Scientist: The target is the proteasome-associated protease Rpn11 from Geoglobus acetivorans: MQLSEDMVVKFKISKKVWDFLRSVVQSDFERCGLLFGRGDVVLQAIEIENIRKSPVEFELSPLESLKAFEEAEEKNLEVVGVWHTHLQNATPSAKDIQGMKNFPGLWIISSRKEIRGYVLEREVLEVELEII

The starting binder is this nanobody, numbered sequentially along its chain: QVKLEESGGGLVQAGGSLRLSCAASERLSSNYGMAWFRQAPGAEREFVAVIMLFLGIPYYADSVKGRFTISRDNAKVTVYLQMNNLKREDTAVYFCAVGRFRSKGYRPEDVDYWGQGTQVTVSS

Co-folded model of the target and the binder:
Amino acid sequence: MQLSEDMVVKFKISKKVWDFLRSVVQSDFERCGLLFGRGDVVLQAIEIENIRKSPVEFELSPLESLKAFEEAEEKNLEVVGVWHTHLQNATPSAKDIQGMKNFPGLWIISSRKEIRGYVLEREVLEVELEII
Amino acid sequence: QVKLEESGGGLVQAGGSLRLSCAASERLSSNYGMAWFRQAPGAEREFVAVIMLFLGIPYYADSVKGRFTISRDNAKVTVYLQMNNLKREDTAVYFCAVGRFRSKGYRPEDVDYWGQGTQVTVSS
């Protein structure tokens, strides 16, 4: 099936997840985690340790990520994507774009000013986030 | 109708190395794992290694731990198996496999699509 170039990519996000992401404030290091749900619906966000310990990049703890995946599996949820914080705006950095090549799915960036979502097709595409 | 194309098999001396590749014909769900199984003549197909595509977490059969490394390149929808310090017991047809990843081990029943296999022969 060929996707239309004028197709708007949408994800639905629960109010609970949205409120959590708005409440997350970056301190010394980027905060990050996983997004769980079903298909294009995000139902749970879990914070995972940033083992990179950097203000400008993140790396999810493998052990914590696996535990989160196992818990979500028991609830019949699947991984939908990742989230992380920026201090200023919610625009993906070059490092984020490189990460999207390795971690396909929904990427949500939360900053003090905005929360925005992205996927990587041939290029980075901003998605619509619909709060439900 | 995912098709898996394996490459990199061949004849190698004991102690040597080979690198297998498996490319999928289309993008896969992030919840999938890509795995290698192997089958020696007269034996059952056995698990070798799997990598969860989304998180990149690998799991290995005990017999290959420390010698084999599985990795993936999600942009190319490709998984690799680097096989070092090969032994005669590693001689088998190696099959690429794809299916929903299971945290409690990866079994033939978890596989949705199989590759055609590539022969690895380890000589003395």

All structures and outcomes here come from computation, not experiment.

The first mutant combines Ser30→Tyr in the binder's CDR1 with Phe101→Ile in CDR3. Ser30 hydrogen-bonds to the backbone of target Pro104, and Phe101 rests against target Phe69. Real talk, is this pair bad news for binding?

Colleague: No, it's neutral news: predicted binding is about the same, so the starting design remains the incumbent. Tyr30 meets target Phe103, and Ile101 touches target Leu66 and Phe69. The binder shifts, making some contacts and breaking others, which may cancel out.

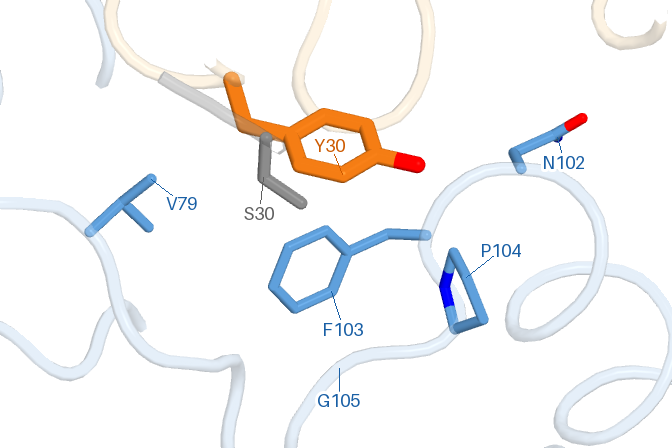
Ser30→Tyr is shown with the old side chain gray, the new one orange, and target residues, including Phe103 and Pro104, blue. The close-ups each come from a single predicted structure, whose polar contacts are dashed; a bond that most other predictions lack is treated as absent in the text.

Scientist: Binder Asn31 hydrogen-bonds to target Glu78 and the Val79 backbone. Phe54, in CDR2, nestles among target Leu34, Val79, Gly81, Val82 and Phe103, while Arg100, in CDR3, grazes Glu78. What do Asn31→Phe, Phe54→Val and Arg100→Lys together do to binding?

Colleague: They weaken predicted binding sharply. No reliable pose emerges, so I can only infer that losing the hydrogen bonds, underfilling the hydrophobic patch, or both are costly.

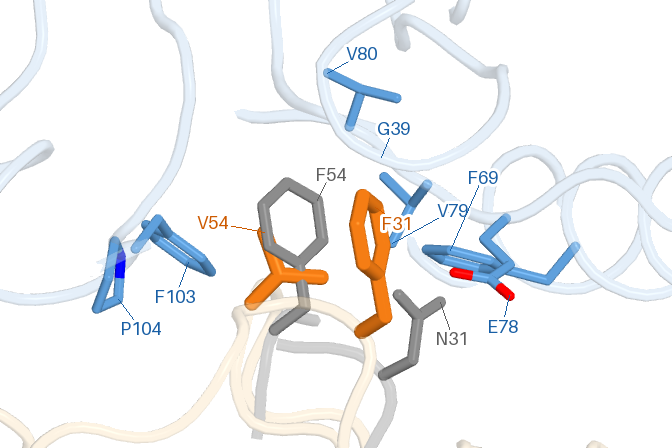
Phe54→Val and Asn31→Phe are shown with target Phe69, Glu78, Val79 and Phe103.

Scientist: Ile57, in CDR2, leans on target Leu66. Is Ile57→Thr predicted to strengthen or weaken binding?

Colleague: Predicted to weaken it, and the mutant's placement is uncertain. Smaller, polar threonine is probably a poorer partner for that helical leucine.

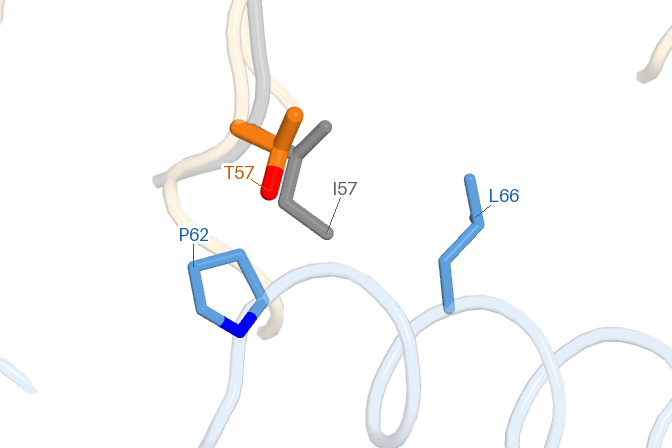
Ile57→Thr is overlaid on the incumbent's pose beside target Pro62 and Leu66.

Scientist: Leu55, also in CDR2, touches target Ser65. Is Leu55→Met bad news for binding?

Colleague: Yes, predicted binding suffers. Met55 reaches target Leu60, Phe69 and Phe103, and binder Arg100 gains a salt bridge to target Glu78. However, binder Asn31 loses its hydrogen bond to Glu78, and binder Phe101 leaves Phe69. That mixed exchange doesn't clearly explain the decline.

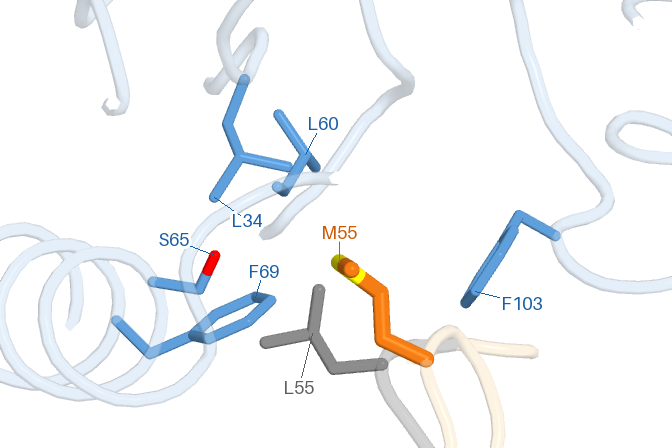
Leu55→Met is shown with target Leu60, Ser65, Phe69 and Phe103.

Scientist: Arg102, in CDR3, forms a salt bridge with target Glu73. What does Arg102→Phe do to binding?

Colleague: It weakens predicted binding and leaves no dependable pose. Phenylalanine cannot pair with the glutamate's negative charge, which is the likely cost.

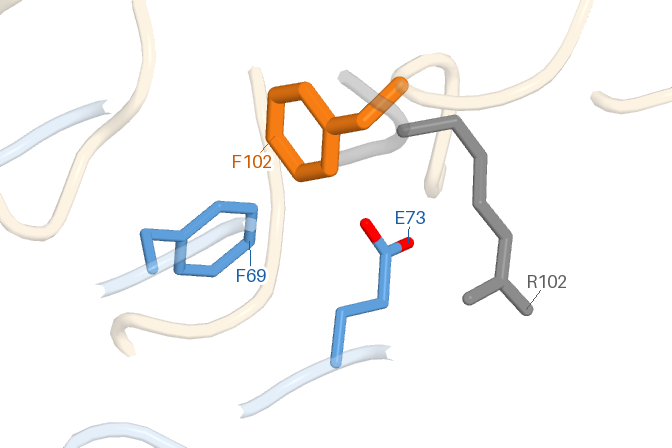
Arg102→Phe is overlaid on the incumbent's pose beside target Phe69 and Glu73.

Scientist: Take Leu28→Arg in CDR1 with Leu55→Gly and Pro58→Thr in CDR2. Of the old residues, only Leu55 steadily touches the target, at Ser65. Is this mutant predicted to strengthen or weaken binding?

Colleague: Predicted to weaken it greatly, with no trustworthy placement. Adding glycine and removing proline could loosen CDR2, though the changes can't be judged separately.

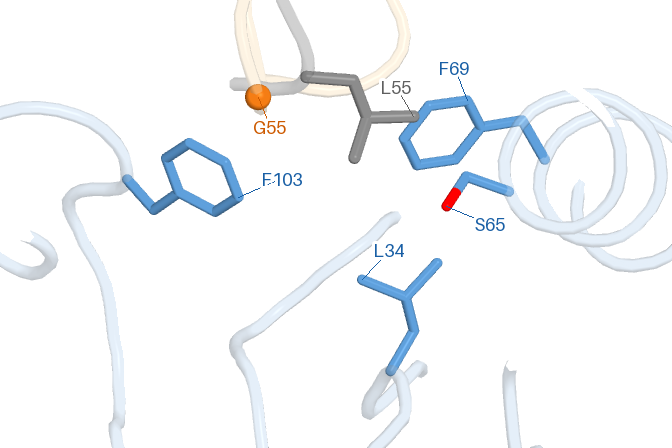
Leu55→Gly is shown with target Leu34, Ser65, Phe69 and Phe103.

Scientist: Binder Asn31 bonds to target Glu78 and Val79, and Tyr59 in CDR2 brushes target Leu66. Ser103 in CDR3 touches target Glu70 and hydrogen-bonds to Glu73. Frankly, are Asn31→Ser, Tyr59→His and Ser103→Glu together bad news?

Colleague: Yes, predicted binding suffers badly, and the new contacts are unclear. A glutamate beside Glu70 and Glu73 may be repelled, and serine may be too short to replace Asn31.

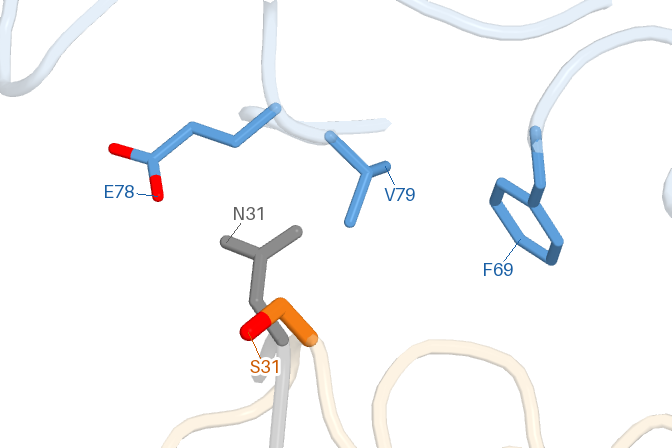
Asn31→Ser is shown with target Phe69, Glu78 and Val79.

Scientist: Back to binder Ser30 and its hydrogen bond to the target's Pro104 backbone. What does Ser30→Thr do to binding?

Colleague: Nothing notable; predicted binding holds steady, and the incumbent stays. Thr30 lies against Pro104 instead of bonding to it, apparently an even trade.

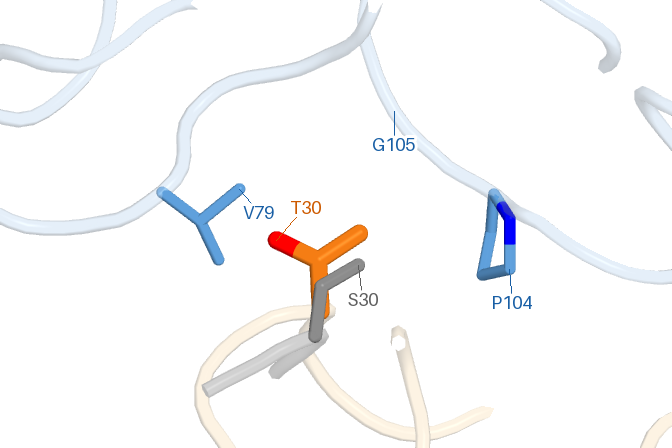
Ser30→Thr is shown with target Val79, Pro104 and Gly105.

Scientist: Now Tyr59→Asn, Arg100→His and Ser103→His. The old binder residues respectively skim target Leu66, graze Glu78, and engage Glu70 and Glu73. Is this mutant predicted to strengthen or weaken binding?

Colleague: Predicted to weaken it, with the pose unresolved. Histidine is mostly uncharged and bulkier than serine, so it may suit neither position along this acidic surface, but no change is isolated.

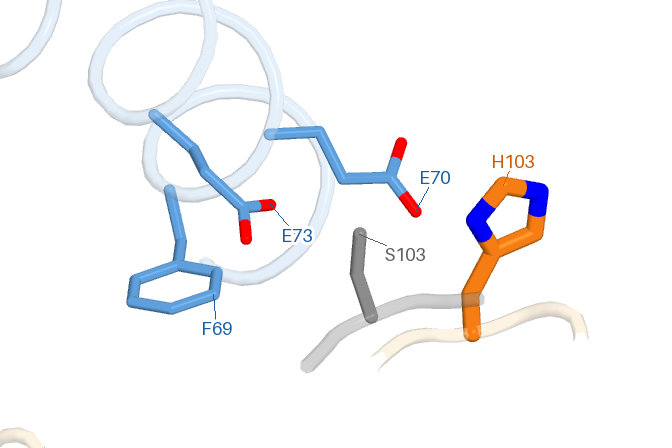
Ser103→His is overlaid on the incumbent's pose beside target Phe69, Glu70 and Glu73.

Scientist: Binder Phe54 occupies the patch around target Leu34 and Val82, binder Leu55 meets target Ser65, and binder Ser103 bonds to target Glu73. Are Phe54→Trp, Leu55→Gln and Ser103→Val together bad news?

Colleague: Yes, predicted binding drops steeply, and there is no convincing pose to inspect. Tryptophan might crowd the patch, glutamine brings polarity beside it, and valine lacks serine's hydroxyl. Any of these could contribute.

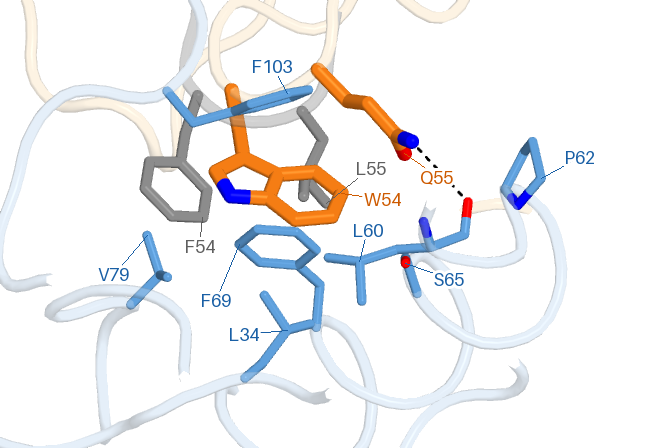
Phe54→Trp and Leu55→Gln are shown with target Leu34, Ser65, Phe69 and Phe103.

Scientist: Binder Ser30 still bonds to the backbone of target Pro104. What does Ser30→Met do to binding?

Colleague: It strengthens predicted binding, and this mutant becomes the incumbent. Met30 settles against target Phe103 and Pro104, where a flexible hydrophobic chain seems to fit better than short serine or threonine. Elsewhere, binder Arg27 gains a hydrogen bond to the backbone of target Leu120, while binder Asn31 loses its bond to target Glu78.

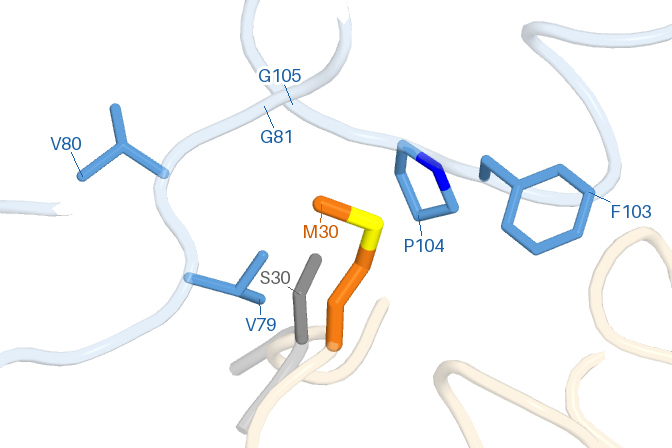
Ser30→Met is shown with target Val79, Gly81, Phe103 and Pro104.

Scientist: On that incumbent, consider Ser29→Thr with Ile57→Thr. Ser29, in CDR1, has no steady partner, and Ile57 still leans on target Leu66. Is the pair predicted to strengthen or weaken binding?

Colleague: Predicted to weaken it severely, leaving the placement uncertain. Ile57→Thr is the likelier cause, since it is also unfavorable alone, though that needn't explain the whole drop.

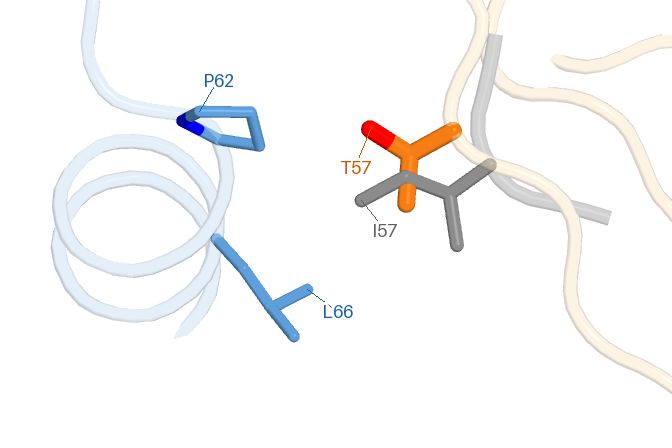
Ile57→Thr is shown with target Pro62 and Leu66.

Scientist: In the incumbent, binder Arg100 forms a salt bridge with target Glu78, and binder Ile57 touches target Leu66. Real talk, is Ile57→Val with Arg100→Phe bad news?

Colleague: Yes, predicted binding suffers. Val57 still reaches Leu66, but Phe100 hardly meets Glu78. The lost charge pair is a plausible reason, although the smaller valine may matter too.

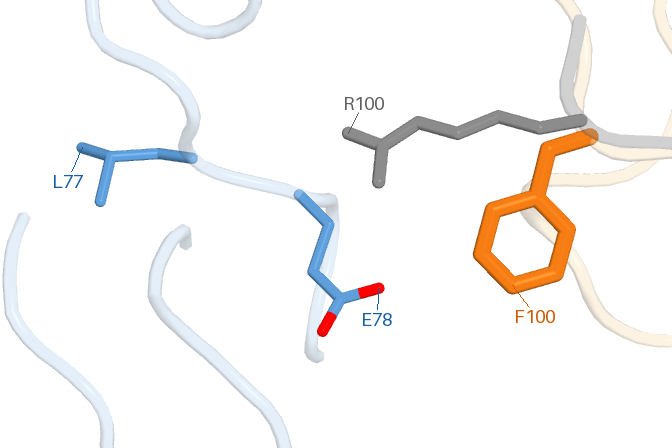
Arg100→Phe is shown with target Leu77 and Glu78.

Scientist: Neither Gly33 in CDR1 nor Gly99 in CDR3 consistently touches the target. What do Gly33→Ser and Gly99→Ala together do to binding?

Colleague: They strengthen predicted binding, so both join the incumbent. Neither new residue makes a steady contact, but binder Met30 gains target Gly81 and Val82, and binder Arg27 bonds to the backbone of target Met100. Binder Phe54 leaves target Val79, and framework Asn74 loses its bond to target Asn102. Replacing glycines may stiffen the loops, though the contacts don't establish that.

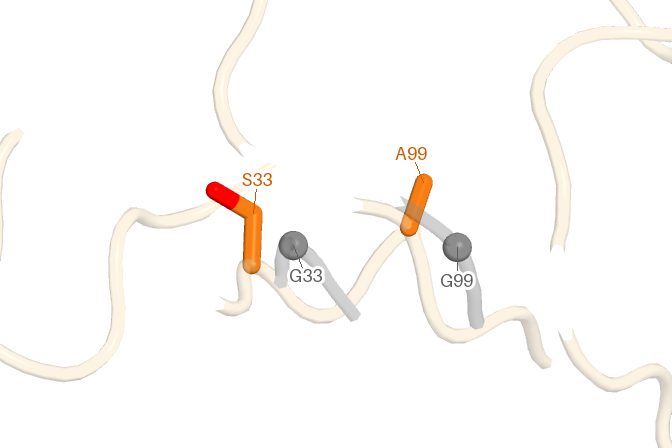
Gly33→Ser and Gly99→Ala are shown, with no target residue near enough to draw.

Scientist: Binder Ser29 now grazes target Pro104, and Met52 in CDR2 touches target Leu66 and Phe69. Binder Phe101 spans target Leu66, Phe69, Glu70 and Glu73. Are Ser29→Thr, Met52→Ser and Phe101→Trp together predicted to strengthen or weaken binding?

Colleague: Predicted to strengthen it, making this the incumbent. Thr29 presses against Pro104, Ser52 has no steady contact, and Trp101 covers Phe69, Glu70 and Glu73. Binder Arg27 moves to target Leu120 and Glu121, and Asn74 regains its bond, while binder Met30 gives up packing with target Pro104 and Trp107. The broader ring may suit the helix, and threonine's methyl the proline, but the credit belongs to the set.

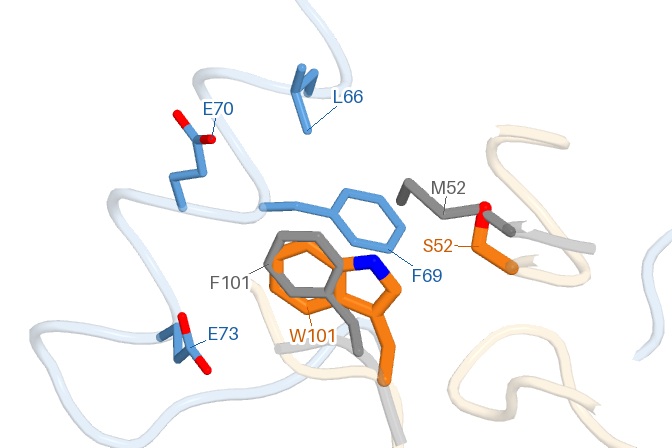
Phe101→Trp and Met52→Ser are shown with target Leu66, Phe69, Glu70 and Glu73.

Scientist: Binder Ser103 now hydrogen-bonds to target Glu73 through both side chain and backbone. Is Ser103→Tyr bad news for binding?

Colleague: Yes, predicted binding suffers heavily. Tyr103 keeps the backbone bond and both touches and bonds to target Glu70. However, the side-chain bond to Glu73 disappears, and binder Thr29 leaves target Pro104. Tyrosine probably holds its hydroxyl too far out to replace serine's.

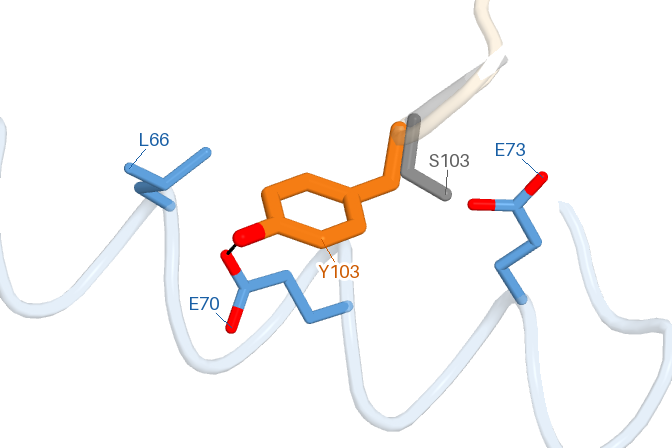
Ser103→Tyr is shown with target Leu66, Glu70 and Glu73.

Scientist: Which design is best overall?

Colleague: The incumbent carrying Ser29→Thr, Ser30→Met, Gly33→Ser, Met52→Ser, Gly99→Ala and Phe101→Trp. It is predicted to bind far better than the start, with a confidently modelled interface. Its sequence is: QVKLEESGGGLVQAGGSLRLSCAASERLTMNYSMAWFRQAPGAEREFVAVISLFLGIPYYADSVKGRFTISRDNAKVTVYLQMNNLKREDTAVYFCAVARWRSKGYRPEDVDYWGQGTQVTVSS

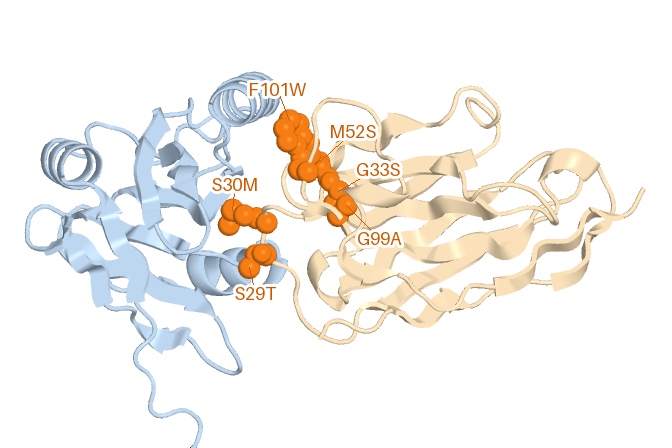
The whole final complex is shown with the target pale blue, the binder pale orange, and side chains that differ from the start as orange spheres.

Scientist: So what does this target want from a binder?

Colleague: The predictions favor a hydrophobic center with polar partners around it. Flexible Met30 and aromatic Phe54 on the binder share the patch around target Val82 and Phe103. Binder Leu55, Ile57 and Trp101 supply nonpolar bulk along the helix bearing target Leu66 and Phe69. Binder Asn31 and positively charged Arg100 engage target Glu78, while the binder's small Ser103 bonds to target Glu73. Binder Arg27 and Thr29 cover target Pro104, and framework Asn74 holds target Asn102. Binder Ser33 and Ala99 are favored as a pair, perhaps for loop shape.

The predictions disfavor methionine at binder position 55, polar threonine at 57 and bulky tyrosine at 103. They also disfavor phenylalanine in place of binder Arg102, although its salt bridge is absent from the final interface. Less certainly, since those changes come in groups, they argue against resizing Phe54, replacing Asn31 or removing Arg100's charge.